The target was an ester cyclase from Chloroflexota.

Target sequence: MKAERTRKEDSMQDDARKALACLASEAINTKDLTLLDAHPGFWETRQVFPYLFIGFPDIQDTVEQQTCDGEWVTTRTTMRGTHTGPFMGLAASGKAVTMMTISLDQIIDGKVVEHFGMADWASALSMIGLIPPAPSDPKK

Starting binder sequence: MSEEEYEEMLRELARRVAEEAKRHRREEDGDDDDDDEDDDELEELYKKALLFVKWVFRLIYPLL

All structures and outcomes here were computed rather than measured, with each substitution's effect inferred from a predicted complex.

Trial 1 changed the binder's Glu20 to His and Ala49 to Gly. Glu20, on the first helix, had grazed target Pro86 and Phe87, while Ala49, on the second, lay against target Tyr51. The variant was predicted to bind far worse than the starting design, which remained the running best. No reliable pose emerged, so contacts offered no explanation, although glycine may have loosened the second helix.

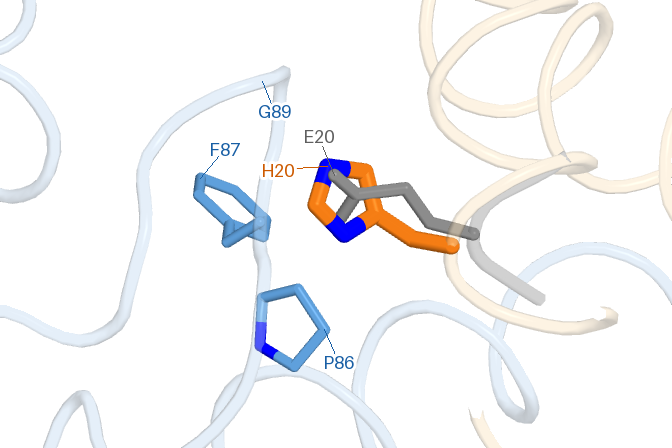
Glu20 to His, overlaid on the earlier pose near target Pro86, Phe87 and Gly89, with the old side chain gray, the new one orange and target residues blue. Each close-up shows one of several predicted models, with close polar atoms joined by dashes; a bond that most other predictions lack is treated as absent in the text.

In trial 2, the binder received Val56 to Leu and Ile60 to Arg. Val56 had touched target Met88, Trp121 and Leu125, and Ile60, just past the second helix, had met target Trp121, Ala122 and Leu125. The pair was expected to hurt badly, and the binder could not be placed with confidence. Putting a charge on that hydrophobic patch was a plausible cause.

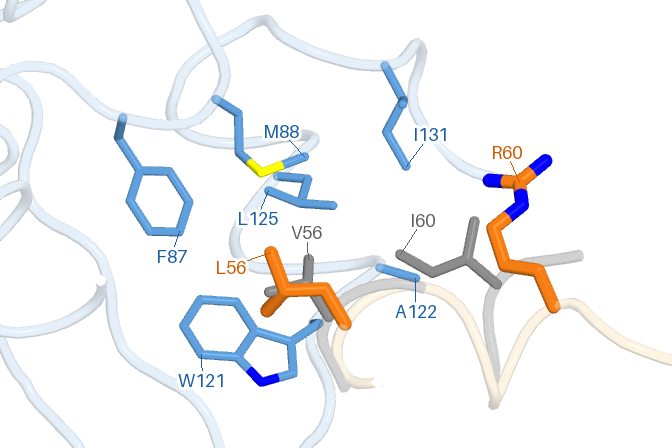
Val56 to Leu and Ile60 to Arg beside target Met88, Trp121, Ala122 and Leu125.

Trial 3 combined Ala49 to Gln with Phe52 to Lys in the binder's second helix. Both old residues touched target Tyr51, and the phenylalanine also reached target Val48, Leu52, Phe87 and Met88. Predicted binding fell sharply, leaving no dependable pose. A charged, flexible lysine was probably a poor replacement for a ring nestled among nonpolar side chains.

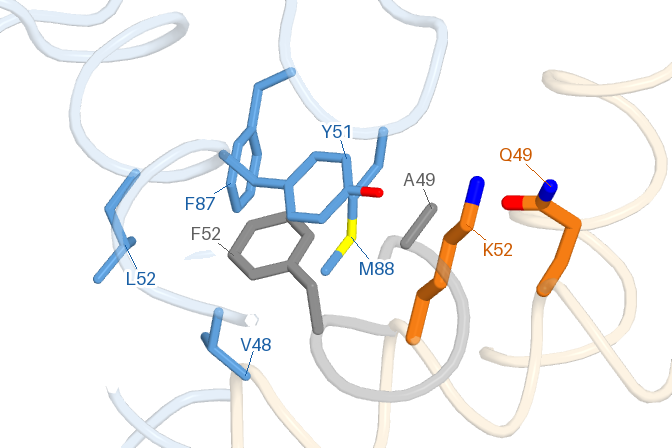
Phe52 to Lys and Ala49 to Gln among target Val48, Tyr51, Leu52, Phe87 and Met88.

Val17 to Ser and Val56 to Ile made up trial 4. Binder Val17 had rested on target Tyr51 and Met88, and binder Val56 on target Met88, Trp121 and Leu125. This design was predicted to bind much worse. Its placement was uncertain, but serine may have brought a hydroxyl into a greasy spot with no partner for it.

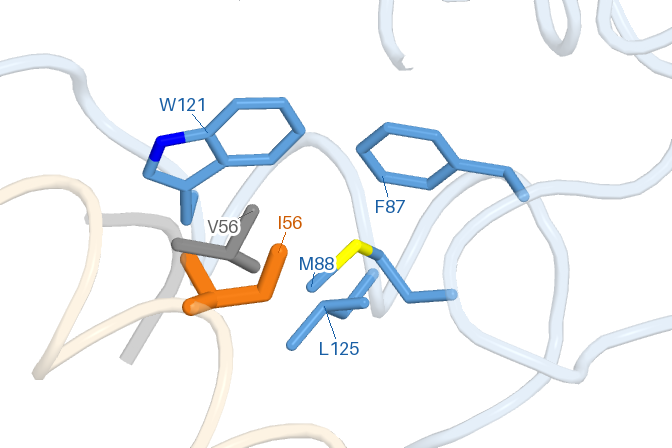
Val56 to Ile with target Phe87, Met88, Trp121 and Leu125.

Trial 5 changed binder Leu13 to Phe, Leu51 to Met and Arg58 to Glu. Leu13 had touched target Met88, Leu51 had touched target Trp43 and Gln47, and Arg58 had lain on target Met118 while forming a salt bridge with target Glu44. The set was predicted to be very harmful and gave no trustworthy complex. The charge reversal likely turned attraction into repulsion, though its effect was not isolated.

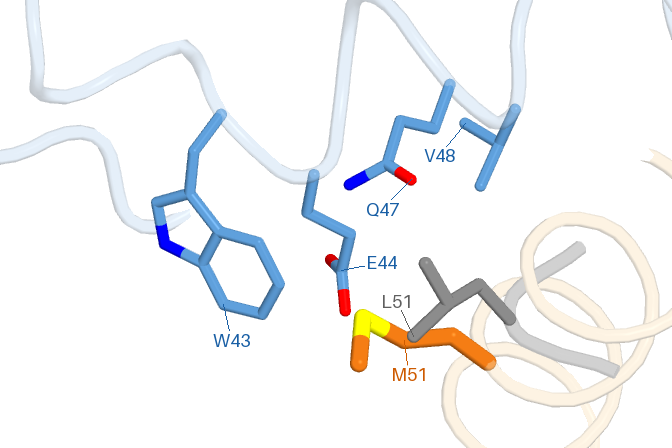
Leu51 to Met, overlaid on the earlier pose, near target Trp43, Glu44, Gln47 and Val48.

Trial 6 brought Arg16 to Glu, Lys48 to Tyr and Ile60 to Thr. In the binder, Arg16 had skimmed target Gly89, Lys48 had lain along target Gln47 and Tyr51, and Ile60 had covered the patch around target Trp121. The variant was predicted to bind worse. Glu16 and Tyr48 kept the old contacts and binder Glu20 settled onto target Pro86, but Thr60 lost steady contact, suggesting that threonine was too polar for that patch.

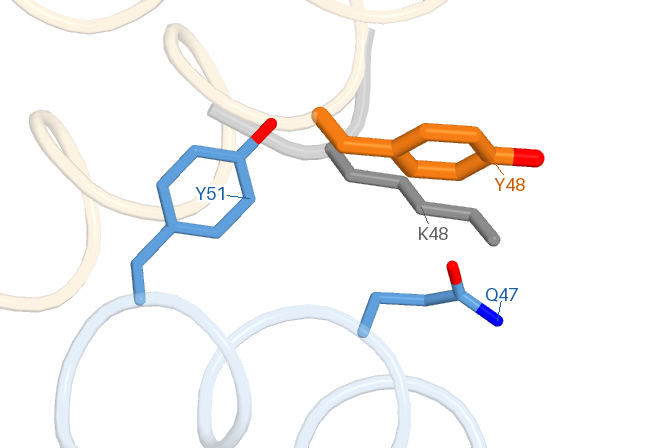
Lys48 to Tyr next to target Gln47 and Tyr51.

In trial 7, the substitutions were Arg16 to Asn, Ile60 to Val and Leu63 to Tyr. Binder Arg16 had only brushed target Gly89, Ile60 had sat on target Trp121, Ala122 and Leu125, and binder Leu63 had no consistent partner. This design was predicted to bind better and became the running best, carrying all three forward.

Val60 kept the hydrophobic patch, Tyr63 reached target Pro135, and Asn16 closed onto target Gly89. Binder Glu20 now pressed against target Pro86 and hydrogen bonded to the backbone of target Met88 and Gly89, while binder Leu45 and Ala49 eased away from target Tyr51. A closer fit to the target's Pro86 to Gly89 loop may have outweighed that loss, but no single substitution could be credited.

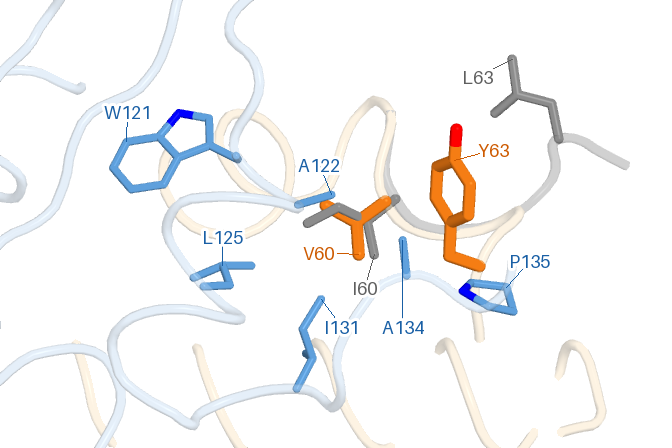
Ile60 to Val and Leu63 to Tyr with target Trp121, Ala122, Leu125 and Pro135.

Trial 8 altered the binder's second helix with Leu45 to Tyr, Val56 to Phe and Phe57 to Val. Leu45 had grazed target Tyr51, the other two shared target Met88 and Leu125, and Val56 also met target Trp121. Much weaker binding was predicted, with no settled pose. A ring at position 56 may have crowded the interface just as the smaller residue at 57 left a gap.

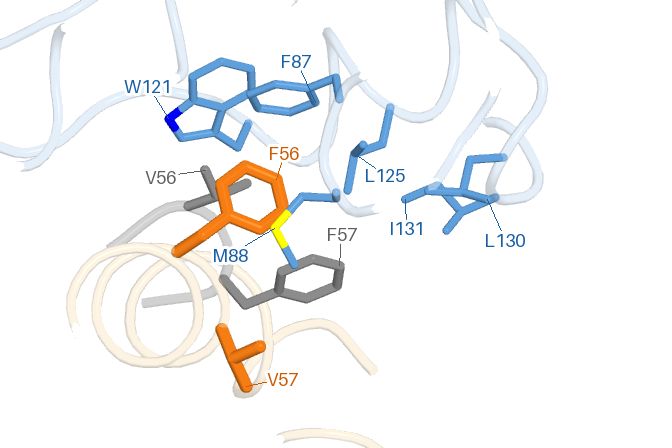
Val56 to Phe and Phe57 to Val near target Met88, Trp121, Leu125 and Leu130.

Trial 9 paired Phe52 to Leu with Tyr63 to Trp. Binder Phe52 had filled the hollow between target Tyr51 and its nonpolar neighbors, and binder Tyr63 had touched target Pro135. Together they were expected to hurt greatly. The new leucine no longer reached the target's Leu52, and the tryptophan found no steady partner. Binder Leu51 gained target Trp43, but binder Asn16 and Glu20 lost contacts with the target loop. The full ring at 52 may have been needed to seat both helices.

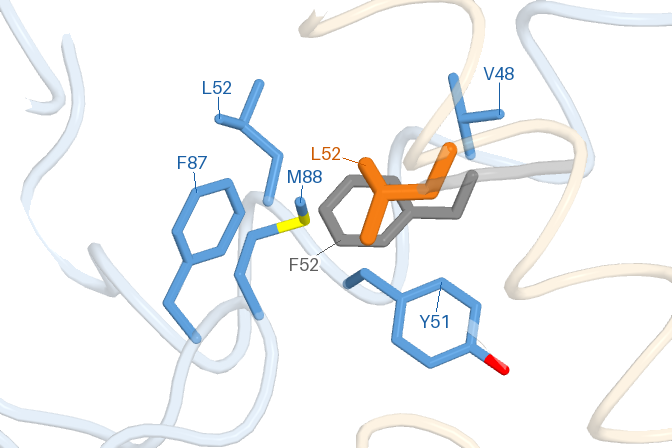
Binder Phe52 to Leu among target Val48, Tyr51, Leu52, Phe87 and Met88.

In trial 10, the binder took Ala49 to Val and Leu59 to Asp. Ala49 had been in faint contact with target Tyr51, and Leu59 had leaned on target Met118. The prediction was for far poorer binding. Both new residues touched those same partners, yet binder Asn16, Val17 and Glu20 lost target Gly89, Tyr51 and Pro86, respectively. Extra bulk at 49 may have levered the first helix away, or the charge at 59 may have suited methionine poorly.

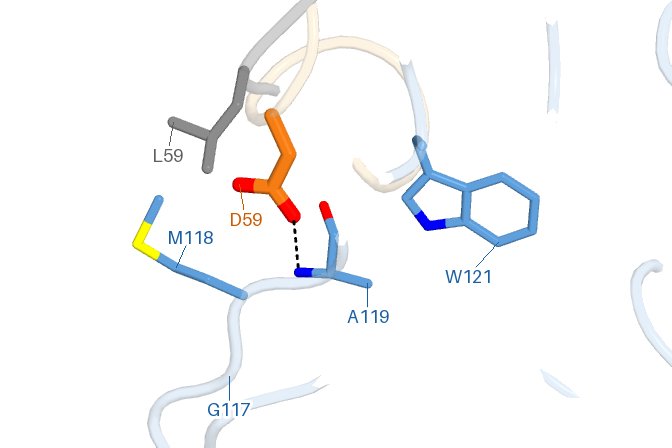
Leu59 to Asp beside target Gly117, Met118, Ala119 and Trp121.

Trial 11 changed binder Glu20 to Phe and Leu51 to Met. Glu20 had lain against the target loop and hydrogen bonded to its backbone, while Leu51 touched target Gln47 and Val48. The pair was predicted to be severely harmful, and no convincing pose was found. Phenylalanine's side chain could not make those hydrogen bonds, a likely part of the cost.

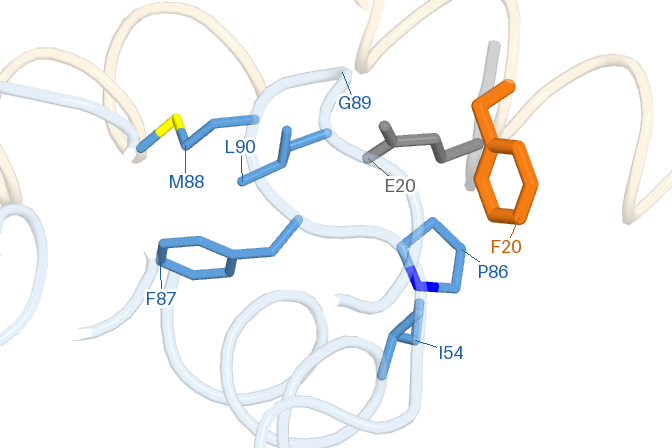
Glu20 to Phe near target Ile54, Pro86, Phe87, Met88 and Gly89.

Trial 12 introduced Leu45 to Gln, Leu51 to Phe and Leu59 to Ile. These binder leucines had, in turn, brushed target Tyr51, touched target Gln47 and Val48, and rested on target Met118. The set was predicted to be harmless but no improvement, so it was not kept. Phe51 spread onto target Trp43 and Glu44, while binder Lys48 lost target Tyr51 and binder Phe52 lost target Leu52. Gains and losses may simply have cancelled.

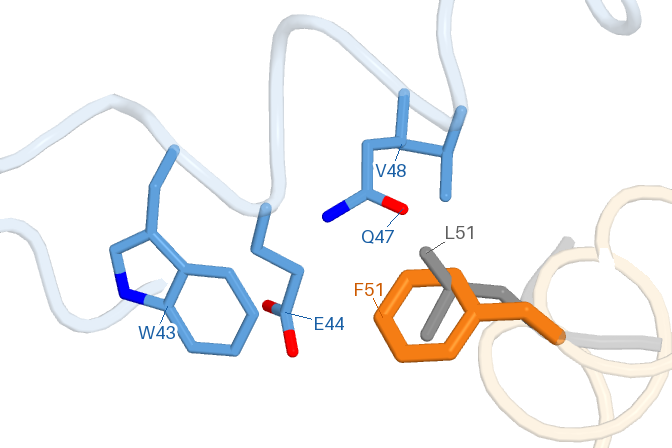
Leu51 to Phe with target Trp43, Glu44, Gln47 and Val48.

Val17 to Ala and Leu45 to Ile came in trial 13. Binder Val17 had touched target Tyr51 and Met88, whereas binder Leu45 scarcely reached that tyrosine. The pair was expected to help, and both substitutions entered the running best. Ala17 kept only the tyrosine, which now hydrogen bonded to the binder's backbone at Ile45 and Ala49. Binder Asn16 gained a hydrogen bond to the backbone of target Met88, although binder Trp55 lost target Glu44. A smaller, still nonpolar residue at 17 may have let the helices settle closer, but Ile45 could also have contributed.

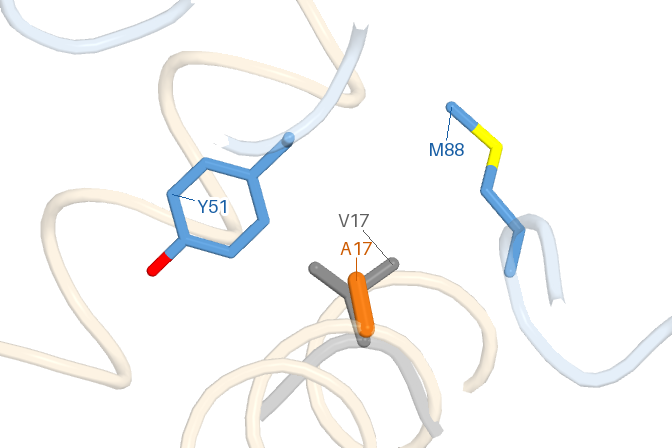
Val17 to Ala beside target Tyr51 and Met88.

Trial 14 changed binder Lys48 to Gln and Val53 to Tyr. Lys48 had run along target Gln47 and Tyr51, and Val53 had abutted target Met88. The variant was predicted to bind far worse and could not be positioned reliably. Tyrosine was perhaps too large for the closely surrounded space at that methionine.

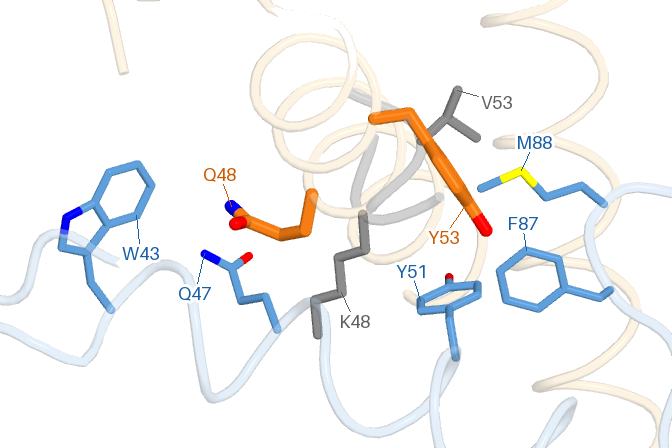
Val53 to Tyr and Lys48 to Gln, overlaid on the earlier pose, near target Gln47, Tyr51, Phe87 and Met88.

Trial 15 combined Glu37 to Leu with Val56 to Ile. Glu37 lay in a binder loop without lasting target contact, and binder Val56 touched target Met88, Trp121 and Leu125. Predicted binding was about the same, and the running best stood. Ile56 added target Phe87 and binder Ala17 reached target Met88, while binder Phe52 lost target Leu52. This tolerance of isoleucine pointed to Ser17 as the trouble in trial 4, though the surrounding sequence had since changed.

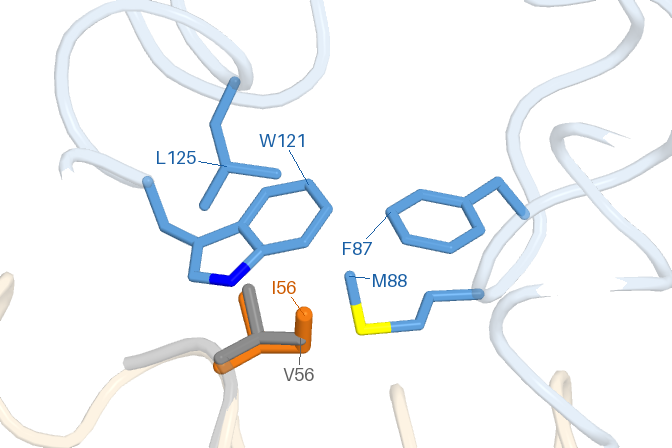
Val56 to Ile against target Phe87, Met88, Trp121 and Leu125.

In trial 16, the substitutions were Asn16 to Ser and Lys48 to His. Binder Asn16 had touched target Met88 and Gly89, hydrogen bonding to the former's backbone, and binder Lys48 had met target Gln47 and Tyr51. The combination was predicted to be harmful. His48 gained a hydrogen bond to target Gln47, but Ser16 lost both the backbone bond and target Gly89, and binder Glu20 and Leu51 shed contacts too. Serine may have been too short to hold the loop.

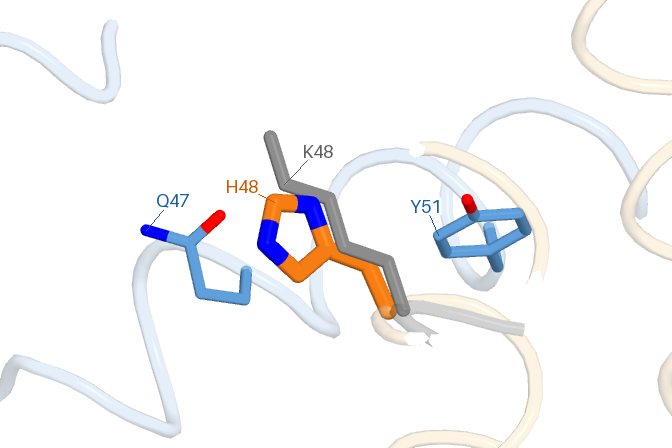
Lys48 to His next to target Gln47 and Tyr51.

Trial 17 changed binder Glu20 to Ile, Leu51 to Trp and Arg58 to Lys. Glu20 had bonded to the target loop, Leu51 had touched target Glu44, Gln47 and Val48, and Arg58 had paired with target Glu44. A large drop in binding was predicted, with no credible pose. Lysine preserved the charge, so losing the hydrogen bonds at 20 was a likelier cause, though tryptophan's bulk and lysine's shorter reach could not be excluded.

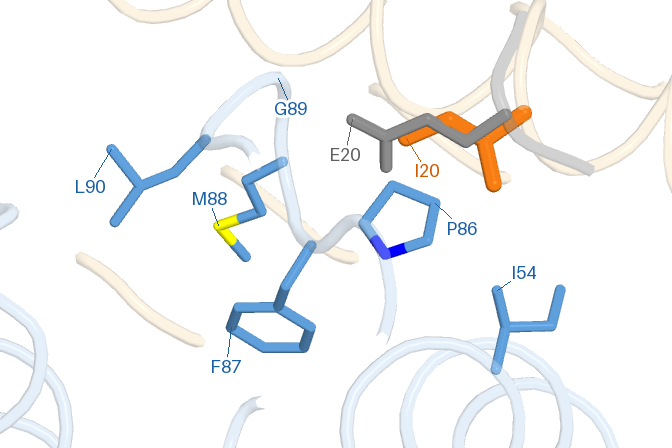
Glu20 to Ile near target Ile54, Pro86, Phe87, Met88 and Gly89.

Trial 18 paired Lys48 to Leu with Leu59 to Gly. Binder Lys48 had touched target Gln47 and Tyr51, and binder Leu59 had touched target Met118. The substitutions were expected to make little difference and were not carried forward. Leu48 kept the lysine's partners, while Gly59 had no steady one. Elsewhere, binder Trp55 gained target Glu44 and binder Phe57 lost target Leu130. Neither the charge at 48 nor the side chain at 59 seemed essential.

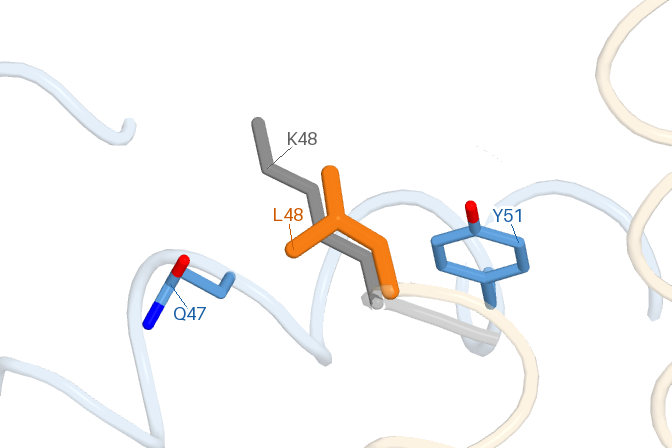
Lys48 to Leu alongside target Gln47 and Tyr51.

The best design overall came from trial 13 and was predicted to bind far better than the start, with a confidently modelled interface. It carried Arg16 to Asn, Val17 to Ala, Leu45 to Ile, Ile60 to Val and Leu63 to Tyr.

Final binder sequence: MSEEEYEEMLRELARNAAEEAKRHRREEDGDDDDDDEDDDELEEIYKKALLFVKWVFRLVYPYL

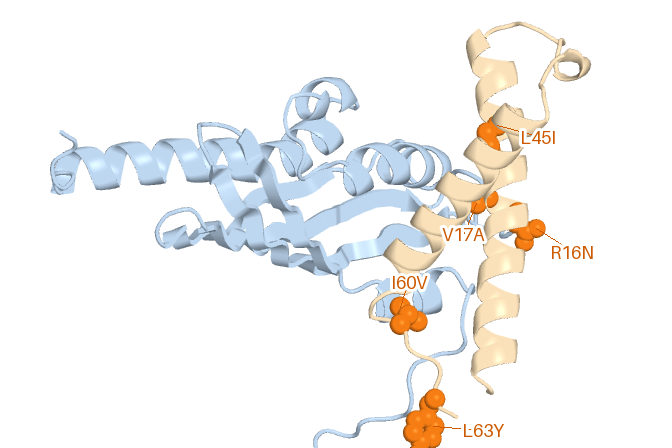
The final complex, with the target pale blue, the binder pale orange and side chains that differ from the start as orange spheres.

Because substitutions always came in groups, the preferences at single positions remained inferences. The predictions favored a closely fitted hydrophobic face around target Tyr51, Met88 and Trp121. On the binder, that meant aromatic Phe52 at the center, flanked by Phe57 and the never-varied Trp55, with valine at 53, valine or isoleucine at 56, a compact nonpolar residue at 60, and alanines at 17 and 49 beside target Tyr51. They also favored polar anchors, with binder Asn16 and Glu20 bonding to the target loop's backbone and binder Arg58 pairing with target Glu44.

Binder positions 45, 48, 51 and 59 accepted some replacements, so they appeared less demanding. The predictions disfavored designs that replaced binder Glu20 or Phe52, put polar or charged side chains at 17 or 60, placed acids at 58 or 59, moved away from alanine at 49, or forced aromatic rings into 53 or 56.